# Designing a Small Helical Binder for a Gammaproteobacterial Globin

The surface that the binder covers on this globin from Gammaproteobacteria is formed by several helices and a long loop. Aromatic and aliphatic side chains lie there among polar and charged ones, many of them arginines. The binder, an 82-residue miniprotein, meets this surface mainly with its second and third helices.

Target sequence: MTTHRDLAALLGRERISAVVADFYDRVRHDPELGPTFAGVRDWDEVKARIGHFWWIDLGGQRYRDDVYNPHTVHRHFGVRPGQVDPWLRLFEATVRDHLPAELAEVWLTRARRMADWVRTELQNPTSNKKQED

Starting binder sequence: PSIEELRERMEILQVKLDQLVEEISSASPEEYEEIARALEEIEQEAYDILQEFNETGEEDPELEKMLFLIFLKASIYRDQLQ

This is the structural model for those sequences.
């Protein structure tokens, strides 16, 4: 049974990078998500860092010296609970456009799990109230 | 490494993260760079543990969740210092 940790070997680094690069091209031009990222100065670096994150998560060996800080990107989408679902829908569309349905669903099942973890963390009422106080 | 060893490393990271977060509340600006470097080291170690965990082939959803949250929290606090 294929799990998300098999995908790096099955897809290869080039294909995973291409999916992530296309996703951020779509984010950049999305009416709802794009404005959040208006301040990004180096989209190639965003793509490279997040591509590396997904490569490791999908079972790949680290190939960059720097540790990517996903907070920078997640802050642009995942800081507000209302933006997690639009992000996930766009990601789903992108992955499905690039991969056979069976492999796409393996990656998307993993992405949905992570989205749930982000939603739970962002929905902490104490955290939000402290920031306003 | 065994799943048990990886869990122990994750627990050590959680303790270090909690300690650094406490230090931030009373830290002066002169201390921000040192604390940020320590947070970056936590992010790097979390990446290493995740990679090693994936190589085991074992399932441990709670370990995965805790590693992700350690990484996320370290990243958030480091960004606040920069």

All structures and effects on binding described here come from computational prediction, not from laboratory measurement. Each variant is compared with the parent sequence, meaning the best design up to that point. Changes are always made in the binder, and they come in pairs, which limits what can be attributed to either.

## 1. Asp48→Glu and Gln51→Asn

With Asp48→Glu and Gln51→Asn, both in helix 2, the design comes out behind in the prediction. In the parent, Asp48 forms a salt bridge with target Arg62, and Gln51 hydrogen-bonds to target Gln61 and the Arg62 backbone. The replacements only graze the target, and the binder shifts. Since both changes preserve chemistry, side-chain length probably matters along this loop.

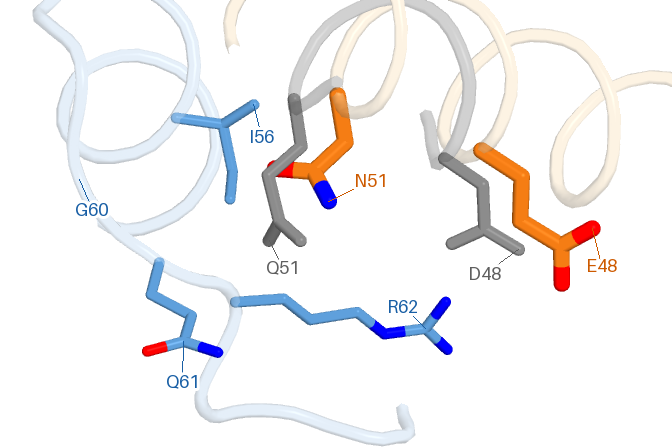
Asp48→Glu and Gln51→Asn near target Ile56, Gly60, Gln61 and Arg62, with old side chains gray, new ones orange and target residues blue. Dashes in these pictures mark polar contacts in a single prediction; only those that persist from model to model count as bonds in the text.

## 2. Asn54→Glu and Ser75→Met

Asn54→Glu in helix 2 and Ser75→Met in helix 3 give a predicted loss, and the binder can no longer be placed reliably. Ser75 has no consistent partner, but Asn54 rests against target Arg5 and hydrogen-bonds to the backbone of target Ile56 and Asp57. Glutamate cannot donate such bonds, which may explain the result.

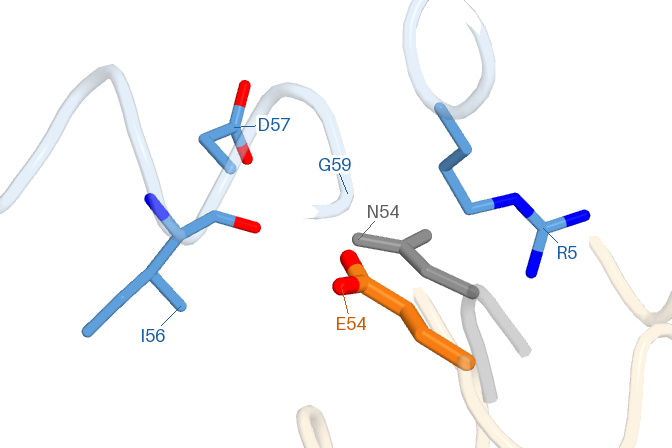
Asn54→Glu beside target Arg5, Ile56, Asp57 and Gly59.

## 3. Lys65→Glu and Phe71→Gly

The variant carrying Lys65→Glu and Phe71→Gly in helix 3 underperforms in silico, and its position is uncertain. Lys65 ordinarily lies against target Trp117, and Phe71 against target Phe53. Glutamate offers less hydrocarbon than lysine, while glycine removes a ring and tends to destabilize helices, so either could be responsible.

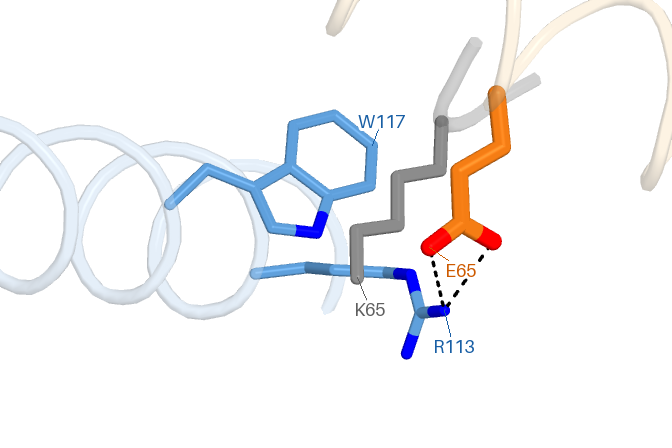
Lys65→Glu beside target Arg113 and Trp117.

## 4. Leu72→Glu and Lys73→Asp

Leu72→Glu and Lys73→Asp bring a large predicted loss, with no dependable model of the complex. Neither original residue touches the target consistently, so lost contacts do not explain it. Adjacent acids may disturb helix 3 or its fit within the binder.

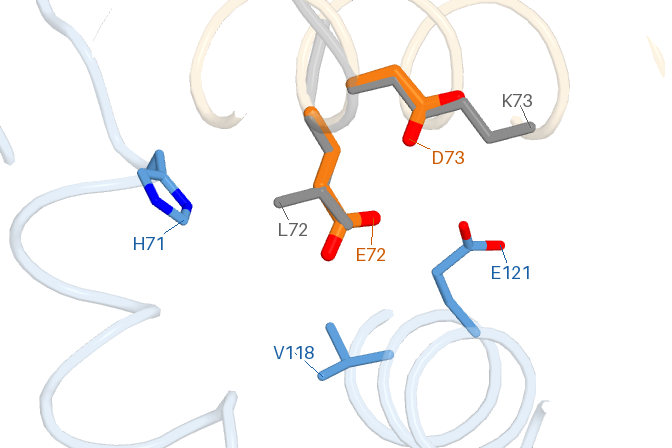
Leu72→Glu and Lys73→Asp, laid onto the parent's pose, near target His71, Val118 and Glu121.

## 5. Gln44→Ile and Lys65→Ile

Combining Gln44→Ile in helix 2 with Lys65→Ile is inferior by the score. Position 44 only brushes target Arg62 either way. Ile65 extends the contact with target Trp117 to Met114 and Val118, but the binder shifts and Gln51 loses its hold on target Gln61 and Arg62. The added nonpolar contact apparently does not compensate.

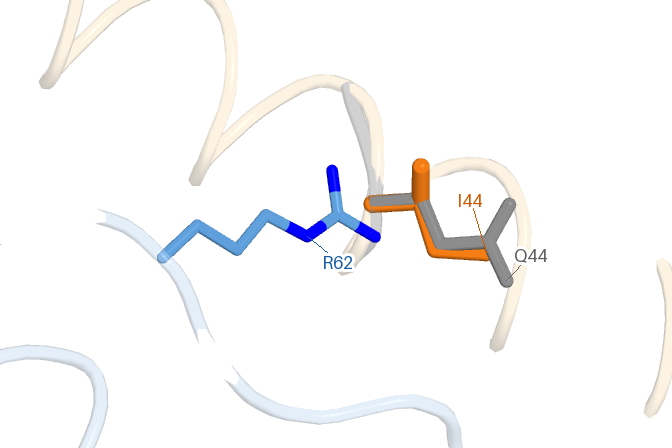
Gln44→Ile beside target Arg62, with the old binder laid onto the new pose.

## 6. Glu40→Gly and Gln44→Val

Glu40→Gly and Gln44→Val in helix 2 come out ahead in the prediction, and both enter the parent sequence. Val44 settles against target Val67, whereas the glutamine only skimmed target Arg62. Gly40 lightly touches the same valine, replacing a glutamate with no steady partner. Small side chains may let the helix approach this nonpolar spot on the loop.

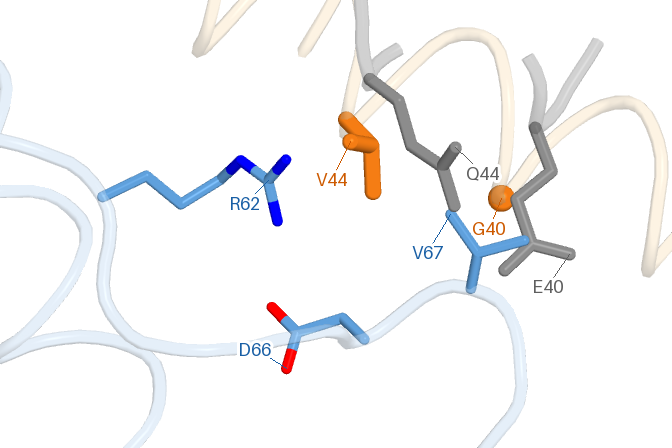
Glu40→Gly and Gln44→Val near target Arg62, Asp66 and Val67.

## 7. Gln51→Ser and Glu64→Lys

With Gln51→Ser and Glu64→Lys, the design is predicted to bind far more weakly, and its placement becomes unreliable. In the parent, Glu64 of helix 3 forms salt bridges with target Arg5 and Arg110, which would be expected to repel lysine. Serine, like the earlier asparagine, is probably too short to keep the contacts of Gln51 with the target loop.

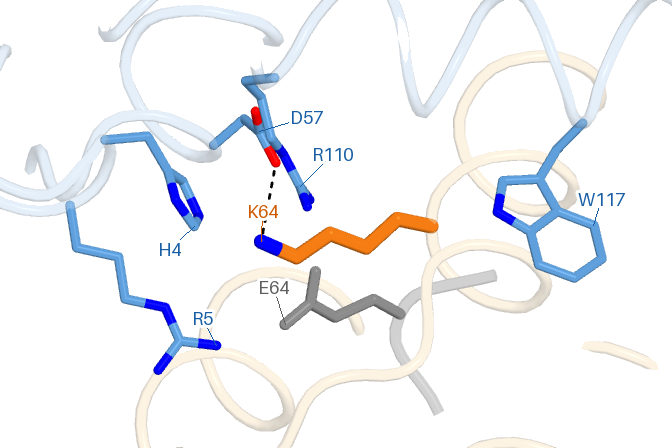
Glu64→Lys among target His4, Arg5, Asp57, Arg110 and Trp117.

## 8. Gly40→Val and Lys65→Met

Gly40→Val and Lys65→Met fall far behind in the prediction, leaving the binding mode unresolved. Valine may crowd target Val67, which Gly40 just touches. Methionine removes the charge that lysine holds near target Trp117. Every replacement of Lys65 has accompanied a loss, although none is tested alone.

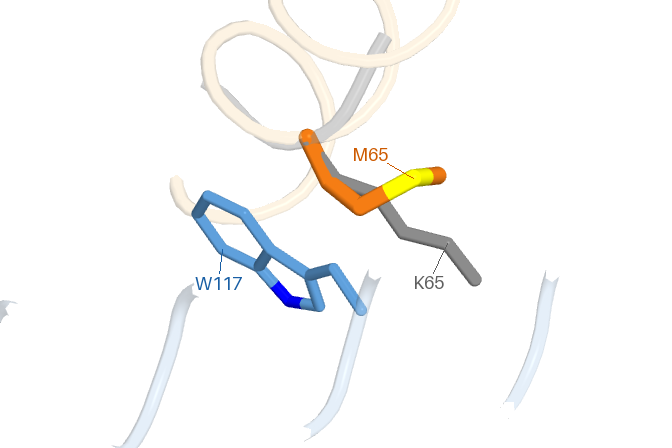
Lys65→Met, laid onto the parent's pose, beside target Trp117.

## 9. Asn54→Tyr and Pro61→Asp

The pairing of Asn54→Tyr with Pro61→Asp, at the start of helix 3, underperforms in silico. Asp61 gains a salt bridge with target Arg113, which proline only grazed. Tyr54 stays against target Arg5 and hydrogen-bonds to Arg110, but gives up the bonds to the Ile56 and Asp57 backbone, and the binder shifts. As with glutamate at 54, losing the small amide is a plausible cause.

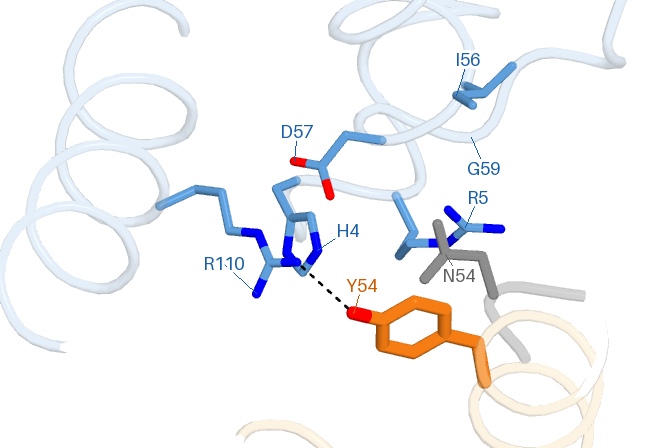
Asn54→Tyr among target His4, Arg5, Ile56, Asp57, Gly59 and Arg110.

## 10. Pro61→Ile and Asp79→Ser

Pro61→Ile and Asp79→Ser, at opposite ends of helix 3, yield a predicted gain and are carried forward. Isoleucine lies against target Arg113 and Trp117, where proline made only slight contact. Serine loosens the contacts that aspartate had with target His74, Arg75 and His76, including a backbone hydrogen bond. Better nonpolar packing at 61 seems the likelier source of the gain.

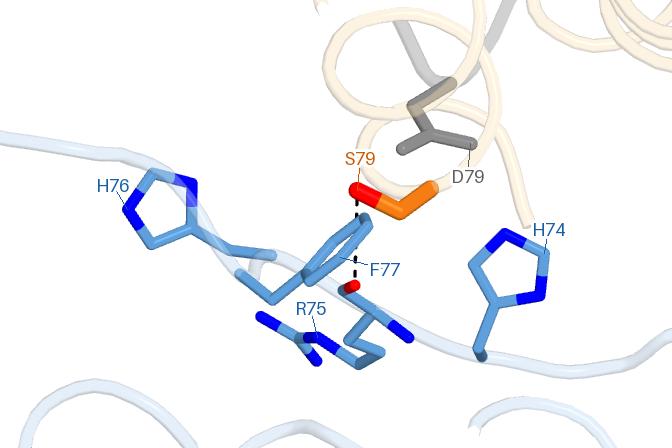
Asp79→Ser beside target His74, Arg75, His76 and Phe77.

## 11. Glu55→Gln and Phe68→His

Glu55→Gln in helix 2 and Phe68→His in helix 3 are together predicted to weaken binding. Gln55 loses the hydrogen bond to target Gln61. Phe68 sits among target Phe53, Met114, Trp117 and Val118; histidine keeps most of these and hydrogen-bonds to target Asp57, but loses Val118. A polar ring may be costly to bury in so hydrophobic a site.

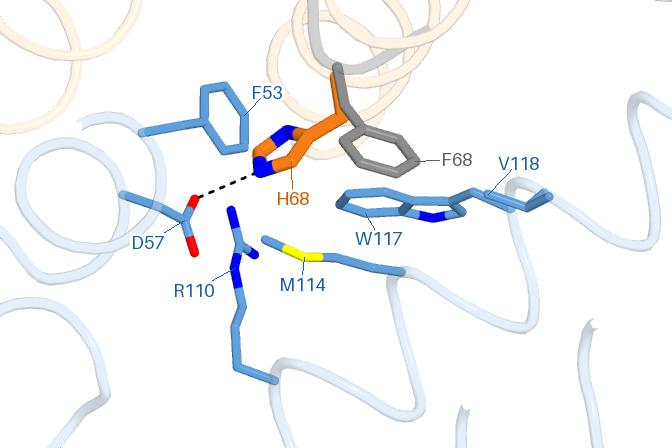
Phe68→His among target Phe53, Asp57, Arg110, Met114, Trp117 and Val118.

## 12. Glu43→Gln and Tyr47→Gln

The variant with Glu43→Gln and Tyr47→Gln in helix 2 is superior by the score and becomes the parent sequence. Position 43 gives up its salt bridge with target Arg49. Position 47 trades packing against target His52, Ile56 and Arg62 for a hydrogen bond to Arg62, which the backbone of binder Val44 now also engages. A better fit around this arginine may outweigh the lost contacts.

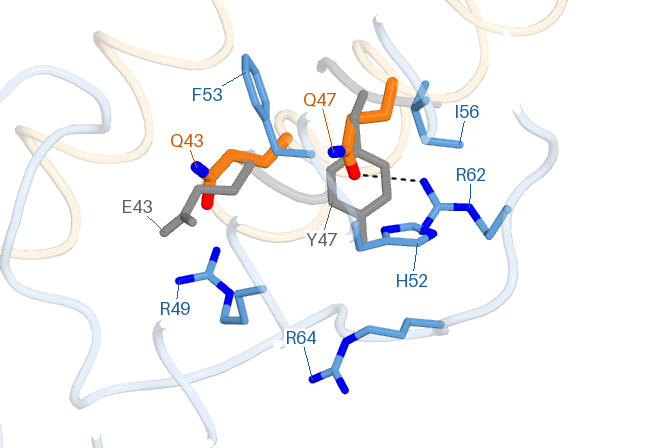
Glu43→Gln and Tyr47→Gln near target Arg49, His52, Phe53, Ile56, Arg62 and Arg64.

## 13. Glu55→Tyr and Arg78→Thr

Glu55→Tyr and Arg78→Thr leave the prediction essentially unchanged and are not kept. Tyr55 loses the bond to target Gln61. Late in helix 3, Arg78 touches target Tyr68 and bonds to the Asn69 backbone, but lies near the like charge of target Arg49. Threonine meets target His74 instead, so relief from repulsion may offset what is lost.

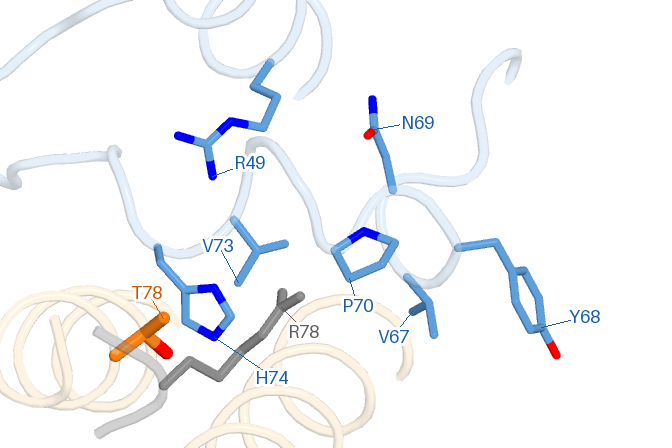
Arg78→Thr near target Arg49, Tyr68, Asn69 and His74.

## 14. Glu22→Ala and Glu55→Ala

With Glu22→Ala in helix 1 and Glu55→Ala, the design scores level with the parent, which stands. Position 22 has no steady target contact, and Ala55 cannot bond to target Gln61. That bond again appears dispensable, which points to His68 as the likelier liability in variant 11.

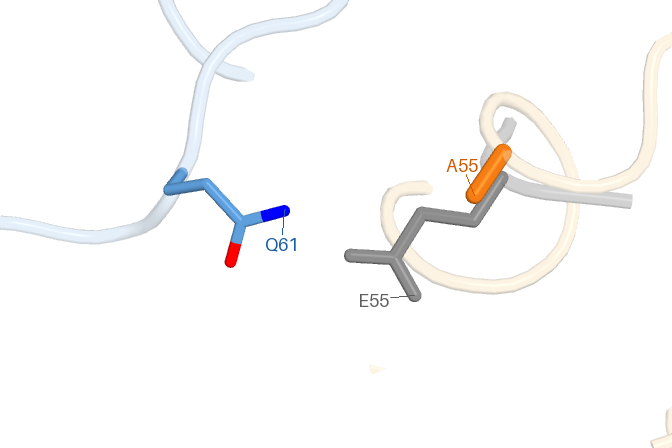
Glu55→Ala beside target Gln61.

## 15. Arg37→Trp and Phe68→Ile

Arg37→Trp in helix 2 and Phe68→Ile produce no clear predicted difference, so neither is retained. Tryptophan rests on target Val67, which arginine only brushed. Ile68 keeps target Phe53, Met114 and Trp117 but loses Phe77 and Val118. Set beside histidine, this suggests that hydrophobicity matters more than a ring, although Trp37 could be masking a cost.

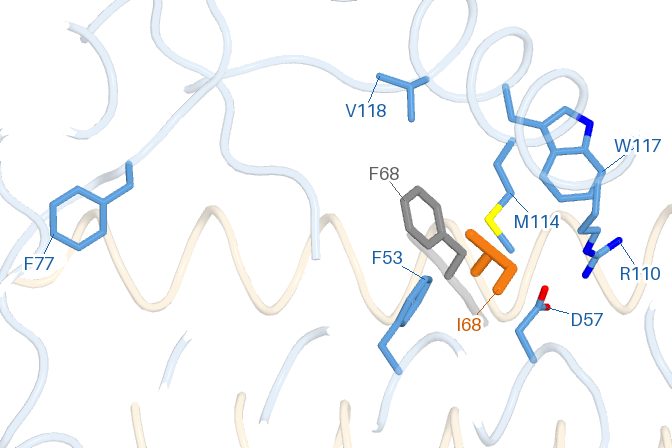
Phe68→Ile near target Phe53, Phe77, Met114, Trp117 and Val118.

## 16. Gly57→Ile and Ser79→His

Gly57→Ile, in the loop between helices 2 and 3, and Ser79→His perform about as well as the parent in silico and are set aside. Position 57 loses a faint contact with target Arg5, while position 79 moves from target Val73 to Arg75. Both seem peripheral enough to accept larger side chains.

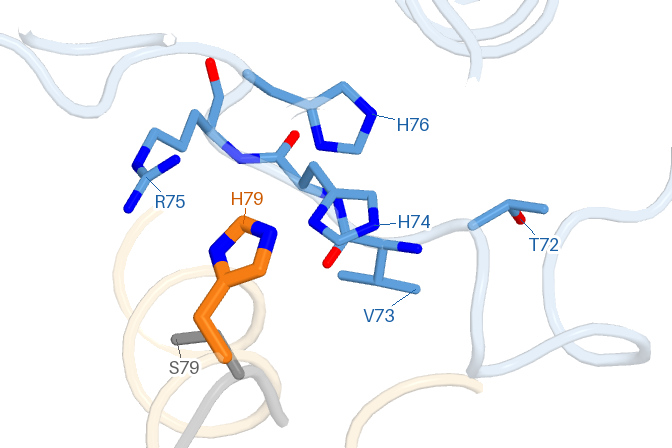
Ser79→His beside target Thr72, Val73, His74, Arg75 and His76.

## 17. Leu69→Thr and Ser79→Lys

Predicted binding holds roughly steady with Leu69→Thr and Ser79→Lys in helix 3, and the parent is kept. Threonine only grazes target Glu121, against which leucine rested. Lysine leaves target Val73 and brings a positive charge near target Arg75. Neither apparent drawback registers, perhaps because both sites lie toward the rim of the interface.

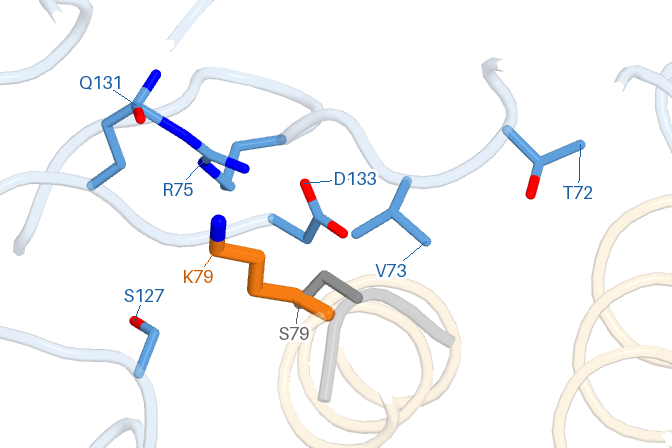
Ser79→Lys near target Thr72, Val73 and Arg75.

## 18. Glu59→Asp and Phe71→Trp

Glu59→Asp, in the binder's loop, and Phe71→Trp are neutral in the prediction and are not adopted. Aspartate turns a slight contact with target Arg5 into a salt bridge. Tryptophan keeps target Phe53 and adds target Ile50. There is evidently room for a larger ring, but the extra contacts bring no computed benefit.

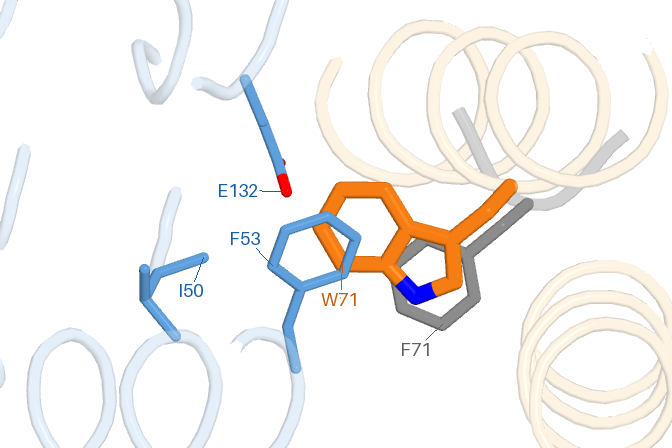
Phe71→Trp near target Ile50, Phe53 and Glu132.

## 19. Arg37→Glu and Leu50→Val

Arg37→Glu and Leu50→Val in helix 2 come out about even by the score, leaving the parent in place. Glu37 loses weak contacts with target Val67 and Tyr68. Valine lies against target Ile56 where leucine met Asp57, so one aliphatic contact appears to substitute for another.

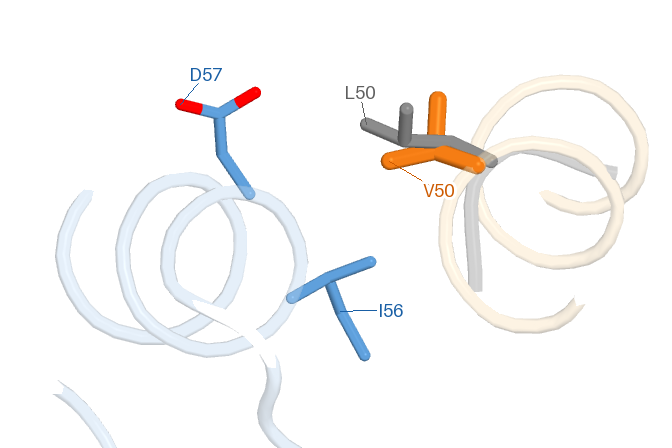
Leu50→Val beside target Ile56 and Asp57.

## The resulting design and what the target favors

The best design is variant 12, which accumulates Glu40→Gly, Glu43→Gln, Gln44→Val, Tyr47→Gln, Pro61→Ile and Asp79→Ser. It is predicted to bind far more tightly than the starting sequence, and its interface is modelled with confidence.

Final binder sequence: PSIEELRERMEILQVKLDQLVEEISSASPEEYEEIARALGEIQVEAQDILQEFNETGEEDIELEKMLFLIFLKASIYRSQLQ

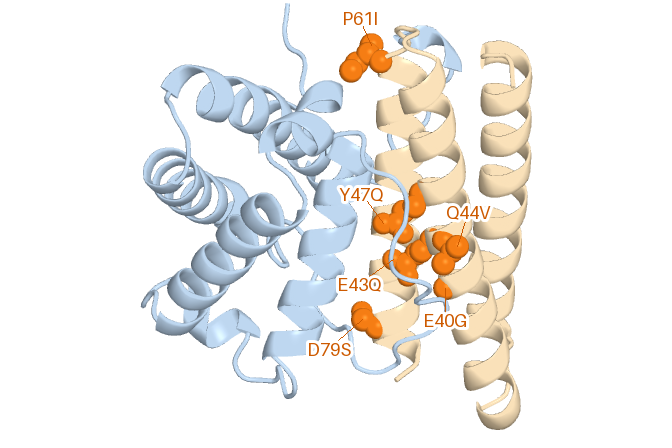
The final complex, with the target pale blue, the binder pale orange and side chains that differ from the start as orange spheres.

The predictions favor a nonpolar face on helix 3, directed at target Phe53, Met114, Trp117 and Val118. On the binder, this means phenylalanine or isoleucine at 68, an aromatic ring at 71 and isoleucine at 61. Beside them, they favor keeping Lys65 against target Trp117 and Glu64 paired with target Arg110.

Along helix 2, they favor polar side chains of matched length: Gln47, Asp48 and Gln51 for target Gln61 and Arg62, and Asn54 for the target backbone at Ile56. Gly40 and Val44 suit the approach to target Val67. Binder positions 37, 55, 57, 69 and 79 appear permissive.

With the caveat that every change has a partner, the predictions argue against shortening Gln51, replacing Asn54 or Lys65, reversing the charge at 64 and enlarging Gly40. They also disfavor a polar ring at 68, glycine at 71 and acids at 72 and 73. Variants that displace the binder come out behind in the prediction even when they add a salt bridge or nonpolar contact.